The target is the transcriptional regulatory protein DegU from Pirellulaceae.

Target sequence: MTTTQATNQVLVFHRNGLFRDCLVNYIKTARDDEAIAIDHAQIAQIGEELFNSADVVLLDLNLPGVLPTEIIGRVQTSSSPAKIIVLVPDDHGSLAECLACGVHGCVLERASLDELNLAIDRVLEGSGFCSGDFAATMFAEFSRIAQSPAWQVPTAISACRLTGREQEVIGLLAKAKSNKQIAKELSVSLYTVKNHVHNILEKLSVETRMEAVELARQENWVSRF

Starting binder sequence: SHKEIMIFWVKGKIDFLELVLHLMSEMEKKVGGEERAIVRMGKRILRAMIARLRRELRRLEAQ

This is the structural model for those sequences.
């Protein structure tokens, strides 16, 4: 209430002290916003009040000793959660986990300050932002996921996809069970099964029951559920 | 209200993922073979993340 209403507060989490301090100085001078540089060694000492007051968080994916998803979680529990822009170096850590937790933008560390400014403006407006050549970064990330020894849907997105009950339902759908058969087998109402099927279709981003079964069989999901 | 703040915040996450999905769709047009399969897998992952956030958004709007 007593702070300037036209001024935003930006928290900058970055491993590189010189880069971090330059960003803070740029934000203060070029944008006339408040900015706070946060050393990864000081993260445990940060009170919740700082997260409650932040408008934007610039978040390094490669913080030593701290998972970026921990910072995202602290923002998410704030009374007025800040918009989150991840800063992506060429040798980044796991980007997929950050995307699954939910962020508002991604900016490559090699991007211009003009692009960073645009990103901050866009997320404050309620939009998302990606750096112009982010597609190559995402391809590299998906390639890494595809090459993991277990090809782990659980590693990247499994916690966000299907509930335990939904996993049981998709398994029975893949075995060609009808909704009535599933209801009997799981001891639930037909209506409950229809709701689970609906939620599965939404979560898998497919339009039909047949598409859901096809996807589950092609991705070998039945063996995992 | 807090509800409206959370709705705005979740909508921003969805908008971001939709931008990423668009970029991957453009890349899909430019690649073939094994690269296209990787892009298609990635798009399915992104769609799942978007669908989860849209379900969350509907829950917030219904409160």
């Amino acid at each position: 209430m007593t702070t300037t209403q036209a001024t935003n507060q930006v928290l900058v989490f970055h491993r590189n002290g010189l880069f971090r301090d330059c960003l803070v100085n740029y934000i203060k001078t070029a944008r006339d916003d408040e900015a706070i540089a946060i050393d990864h060694a000081q993260i445990a000492q940060i009170g919740e009040e700082l997260f409650n007051s932040a408008d934007v968080v610039l978040l390094d994916l490669n913080l030593p000793g701290v998972l970026p998803t921990e910072i995202i979680g602290r923002v998410q529990t704030s009374s007025s959660p800040a918009k989150i822009i991840v800063l992506v170096p060429d040798d980044h850590g796991s980007l997929a986990e950050c995307l699954a937790c939910g962020v508002h933008g991604c900016v490559l560390e090699r991007a211009s300050l003009d692009e960073l400014n645009l990103a901050i403006d866009r997320v404050l407006e309620g939009s998302g932002f990606c750096s112009g050549d982010f597609a190559a970064t995402m391809f590299a990330e998906f390639s890494r996921i595809a090459q993991s020894p277990a090809w782990q849907v659980p590693t990247a997105i499994s916690a966000c996809r299907l509930t335990g009950r939904e996993q049981e339902v998709i398994g029975l759908l893949a075995k060609a069970k009808s909704n009535k058969q599933i209801a009997k087998e799981l001891s639930v109402s037909l209506y409950t099964v229809k709701n689970h099927v609906h939620n599965i279709l939404e979560k898998l981003s497919v339009e039909t029951r047949m598409e859901a079964v096809e996807l589950a069989r092609q991705e070998n999901w039945v063996s995992r559920f | 209200s807090h509800k409206e703040i959370m709705i705005f915040w979740v909508k921003g996450k969805i908008d971001f993922l939709e931008l990423v999905l668009h970029l991957m769709s453009e890349m899909e047009k430019k690649v073939g073979g094994e690269e296209r399969a990787i892009v298609r897998m990635g798009k399915r992952i992104l769609r799942a993340m978007i669908a989860r956030l849209r379900r969350e958004l509907r829950r917030l709007e219904a409160q």

All structures and binding changes described here were computed by a model that assesses predicted interfaces, and none was measured.

## Round 1: A51R

A51, in the binder's second helix, only grazed target S205. With A51R, the binder was predicted to bind more tightly. The arginine lay against target L215, so its long aliphatic stem probably reached a surface that alanine could not. This design became the template, the best design so far on which further substitutions were made.

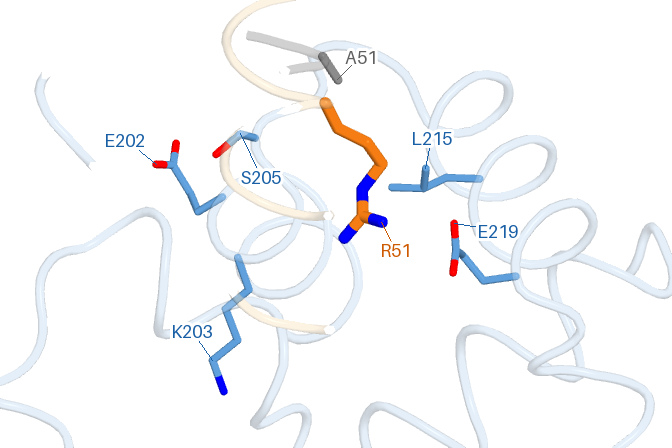
A51R is shown near target S205 and L215, with the old side chain gray, the new one orange and target residues blue. In every panel, a dashed line is a polar contact in that particular model; a bond that most other predictions lack is treated as absent in the text.

## Round 2: K13E+R51V

K13, in the binder's first helix, hydrogen-bonded to the backbone of target C101 and touched G102 and H104, while R51 met target L215. Predicted affinity was far lower for K13E+R51V, and the model could not place the variant with confidence. Glutamate cannot donate lysine's hydrogen bond and valine lacks arginine's reach, so either might have been responsible.

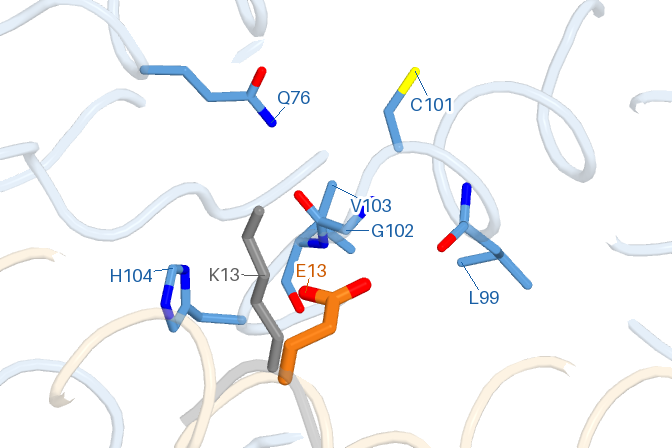
K13E is shown near target C101, G102 and H104, with the variant laid onto the template's pose.

## Round 3: L17H+M41N

Binder L17 brushed target L99, and M41, in the second helix, rested on target F142 and A146. L17H+M41N came out far behind in the prediction, with no reliable binding arrangement. Both substitutions put polar groups beside nonpolar surface, where they may have shed water without gaining a partner.

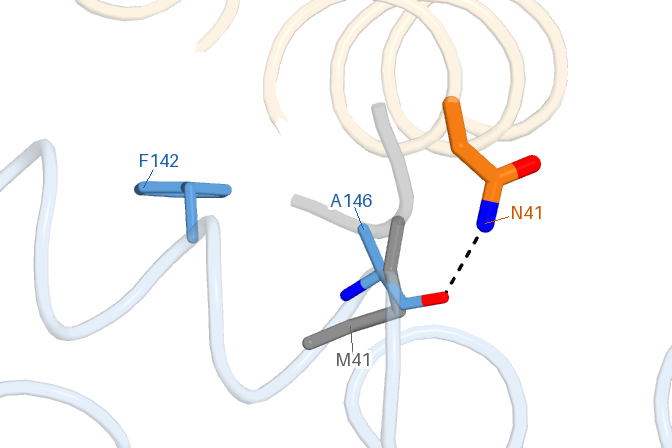
M41N is shown beside target F142 and A146.

## Round 4: E35L+G42I

In the binder's second helix, E35 touched target F139 and G42 lay just within reach of F142. E35L+G42I was predicted to impair binding severely, and the variant's placement was uncertain. A branched side chain may not have fitted the space left by glycine, although the loss of glutamate could also have mattered.

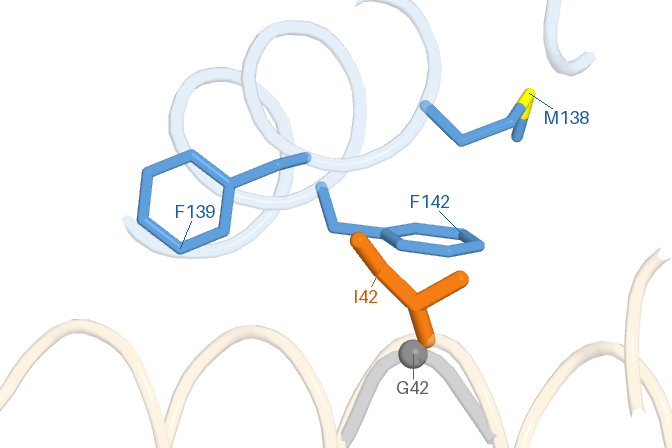
G42I is shown near target M138, F139 and F142, with the variant laid onto the template's pose.

## Round 5: W9H+V20M

Binder W9 lay against target Q76, P81, K83 and H104, hydrogen-bonding to the A82 backbone and, through its own backbone, to H104. V20, further along the first helix, met target F134 and M138. The W9H+V20M variant was predicted to bind much more weakly. No trustworthy complex emerged, leaving it unclear whether the smaller ring or the longer methionine was at fault.

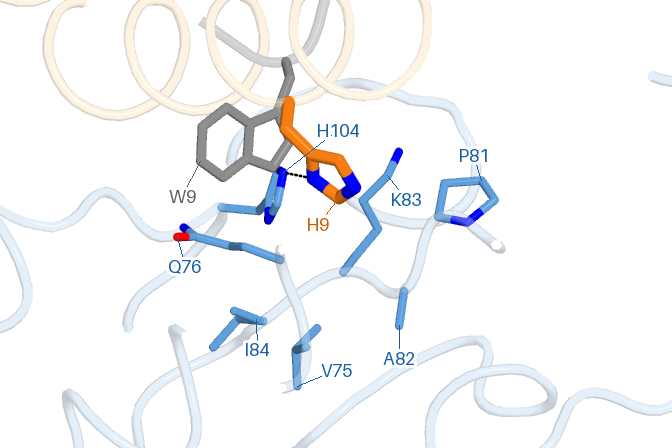
W9H is shown among target Q76, P81, A82, K83 and H104.

## Round 6: A37R

A37, in the binder's second helix, had no lasting contact with the target. A37R was expected to reduce affinity sharply. The arginine found no steady partner either, while binder I45 shifted from target I157 to W151. These contacts did not explain so large a change.

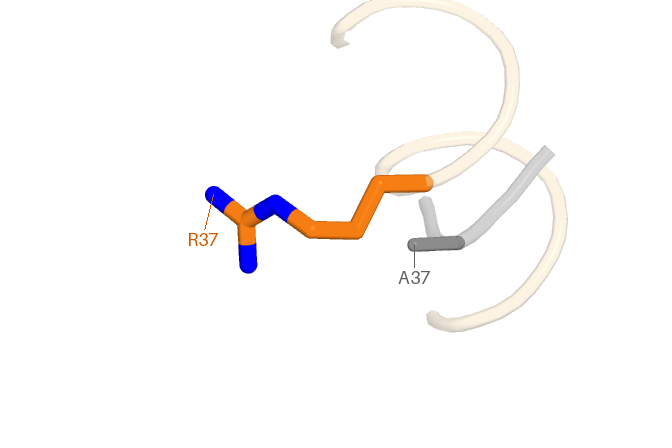
A37R is shown with no target residue close enough to be drawn.

## Round 7: W9N+I38Y

Binder W9 sat by the target's P81 loop, K83 and H104, and I38 touched target F139, F142 and S143. W9N+I38Y came out behind in the prediction.

N9 hydrogen-bonded to target K83 and the P81 backbone, and kept the backbone bond to H104. Nearby, binder I5 replaced M6 against P81, and binder H2 lost its bond to target S79. Y38 reached target A146 but left F142. Giving up that nonpolar contact may have been costly, but the pair could not show which substitution mattered.

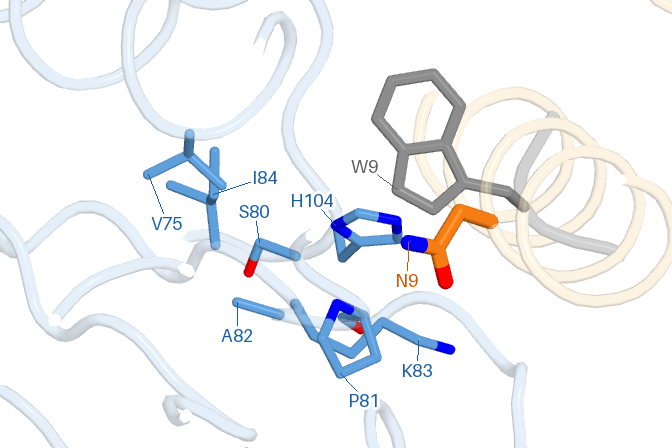
W9N is shown near target P81, A82, K83 and H104.

## Round 8: F16L

F16, in the binder's first helix, filled a pocket formed by target L99, V103, H104, G105, C106, F129 and C130. F16L alone gave a far lower predicted affinity, and the model found no convincing placement. Leucine is also hydrophobic, so the pocket probably needed the size and flat shape of the phenyl ring.

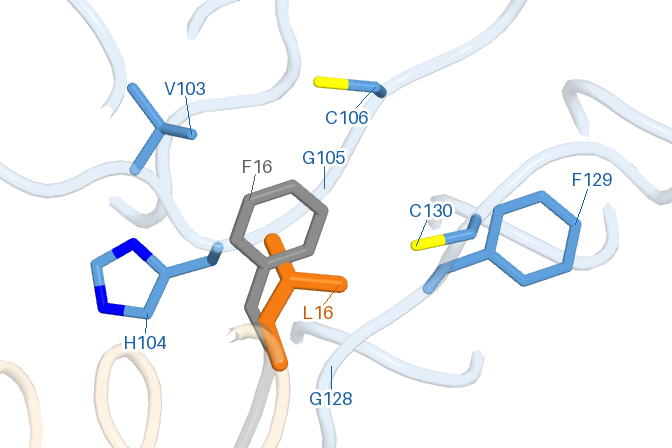
F16L is shown near target V103, H104, C106 and F129, with the variant laid onto the template's pose.

## Round 9: M24L+I45M

Binder M24 touched target A135, M138 and F142, and I45 touched target F142, I157 and C160. M24L+I45M was predicted to impair binding greatly, leaving the complex poorly defined. Both substitutions preserved nonpolar character, which suggested that shape mattered at one or both positions around F142.

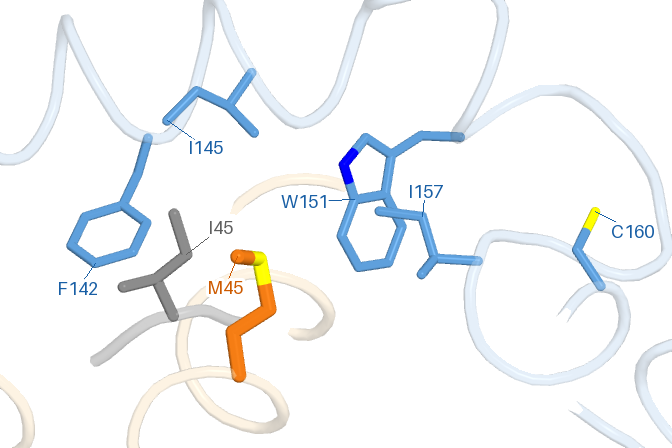
I45M is shown near target F142, W151, I157 and C160.

## Round 10: R44M

R44, in the binder's second helix, made only glancing contact with target C160 and W221. With R44M, the design was predicted to bind far more weakly and had no dependable docked position. Removing a charge may have altered the electrostatics or the helix, but such faint contacts offered no clear explanation.

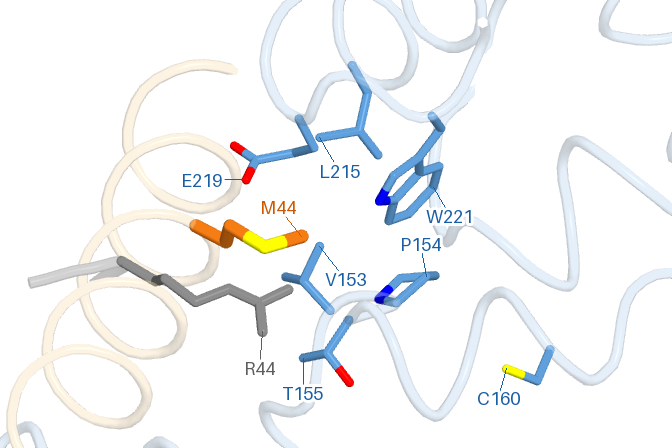
R44M is shown near target C160, L215, E219 and W221.

## Round 11: W9N+L19Q

Binder W9 still occupied the site by target P81, K83 and H104, and L19, on the same helix, touched target G128. W9N+L19Q was expected to enhance affinity, and it became the template.

N9 made the same hydrogen bonds as in round 7, with the same changes at binder H2, I5 and M6. Q19 bonded to the backbone of target G128 and C130. Binder L23 left C130, while I45 gained target W151 and M49 gained V153.

An amide can satisfy exposed loop backbone as leucine cannot, which plausibly helped. Since W9N had also appeared in a losing pair, its partner seemed to matter, though neither substitution was tested alone.

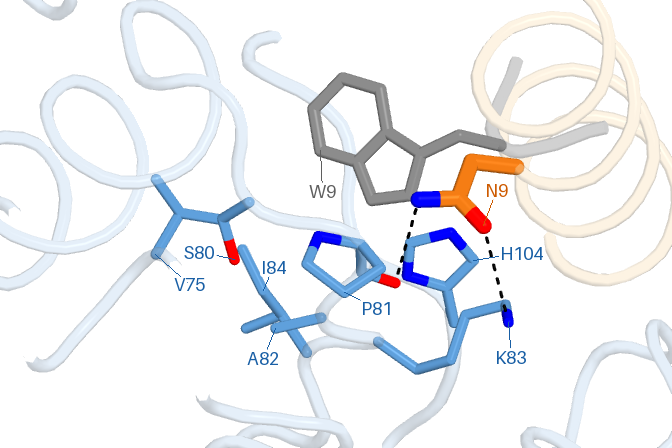
W9N is shown beside target P81, K83 and H104.

## Round 12: D15T+L23M

In the binder's first helix, D15 hydrogen-bonded to the backbone of target G128, and L23 touched target F134. Predicted affinity was lower with D15T+L23M. T15 touched target S127 without making the G128 bond, while M23 kept F134 and added C130 and G132. Binder M24, M49 and R52 also lost contacts. Methionine's wider reach apparently did not compensate for these losses.

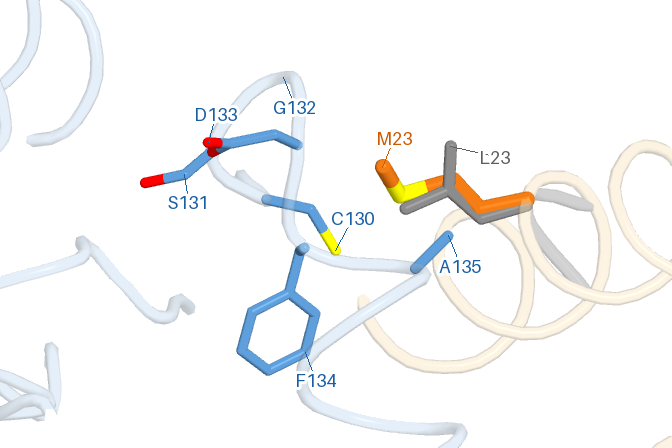
L23M is shown near target C130, G132 and F134, with the old binder laid onto the new pose.

## Round 13: F16Y+I38M

Binder F16 sat in the pocket between target L99 and F129, and I38 met target F139, F142 and S143. F16Y+I38M fell far behind in the prediction.

Y16 kept the same neighbors, but M38 only skimmed target S143 and A146, and binder N9 lost its bond to target P81. Burying a hydroxyl may have been unfavorable. Like Y38 earlier, M38 also failed to reach F142, so either substitution could have contributed.

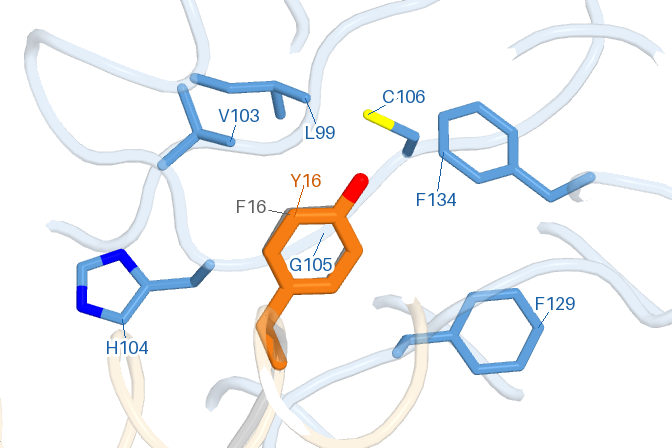
F16Y is shown among target L99, V103, H104, C106 and F129, with the old binder laid onto the new pose.

## Round 14: R52L

R52, in the binder's second helix, leaned on target I157. R52L left predicted affinity essentially unchanged, and the template was kept. Leucine preserved that contact, and binder E56 gained a salt bridge to target R161. The I157 contact probably relied on arginine's hydrocarbon stem more than its charge.

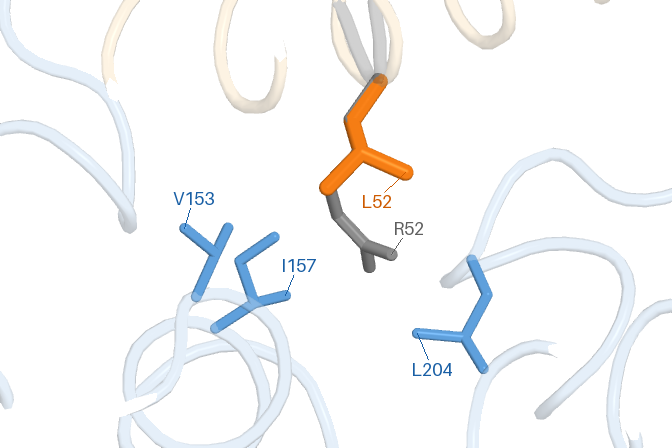
R52L is shown near target V153 and I157, with the old binder laid onto the new pose.

## Round 15: G42M+R52V

Binder G42 scarcely reached target F142, and R52 rested on target I157. G42M+R52V was expected to reduce affinity greatly.

M42 contacted target M138, F139 and F142, but binder V20, L23 and M24 lost their respective contacts with target M138, F134 and F142. V52 merely brushed target A156. Methionine may have crowded out its neighbors, consistent with the loss involving G42I, although valine's shorter reach could also have hurt.

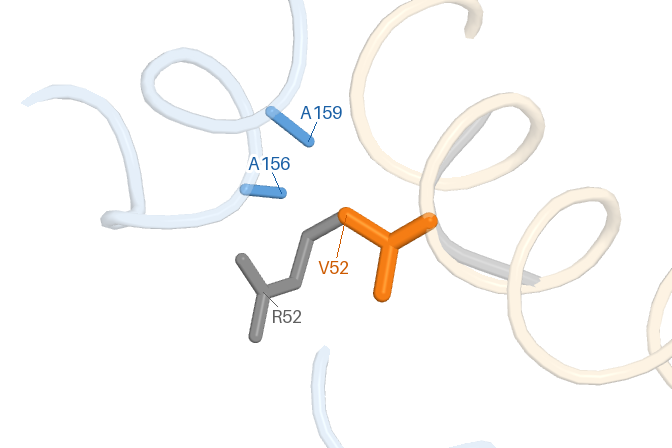
R52V is shown near target A156 and A159, with the old binder laid onto the new pose.

## Round 16: V20F+I45A

Binder V20 touched target C130 and M138, and I45 touched target F142 and W151. The V20F+I45A variant was predicted to bind much more weakly. F20 added target L99, but A45 retained only W151, and binder M24 lost target A135. Extra bulk at position 20, reduced cover of F142, or both could have accounted for the result.

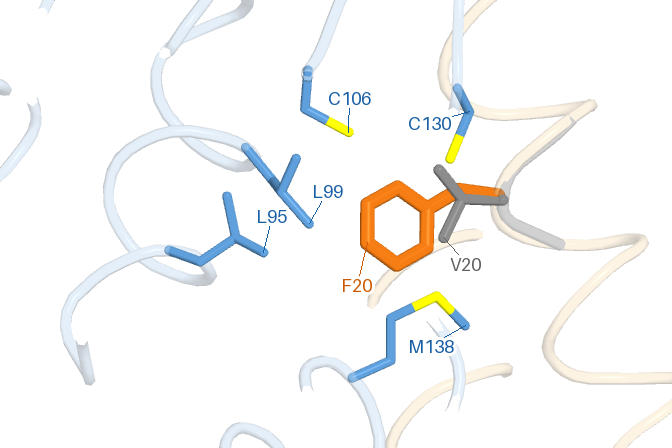
V20F is shown near target L99, C130 and M138.

## The final design

The best design came from round 11 and carried W9N+L19Q+A51R. Its predicted affinity was far higher than that of the starting binder, and its interface was modelled with confidence, although R51 no longer showed a steady target contact.

Final binder sequence: SHKEIMIFNVKGKIDFLEQVLHLMSEMEKKVGGEERAIVRMGKRILRAMIRRLRRELRRLEAQ

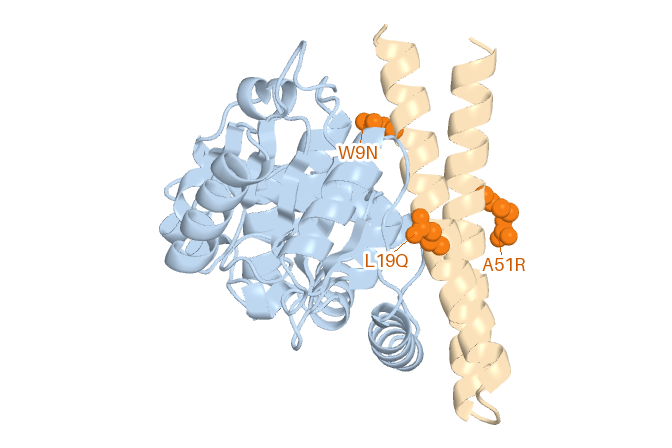
The whole final complex is shown with the target pale blue, the binder pale orange and the side chains that differ from the start as orange spheres.

## What the predictions favor

The predictions favored phenylalanine at binder position 16, in the pocket between target L99 and F129. Leucine there was strongly disfavored, as was a pair containing tyrosine.

Along the target's loops, the best design used hydrogen-bonding side chains: binder N9 at target P81 and K83, D15 at G128, and Q19 at G128 and C130. The evidence for these came from paired substitutions.

The target's nonpolar stretch from F134 to F142 was best served by the original binder residues V20, L23, M24, I38, M41 and I45, with glycine at 42. Every pair that changed one of them lost in the prediction, even when the new side chain made more contacts.

At the margins, the predictions favored arginine over alanine at binder position 51 and accepted either arginine or leucine at 52. They argued against A37R, R44M and the pair that reversed the charge at K13, as well as variants with added bulk at 20 or 42 or with less contact to target F142.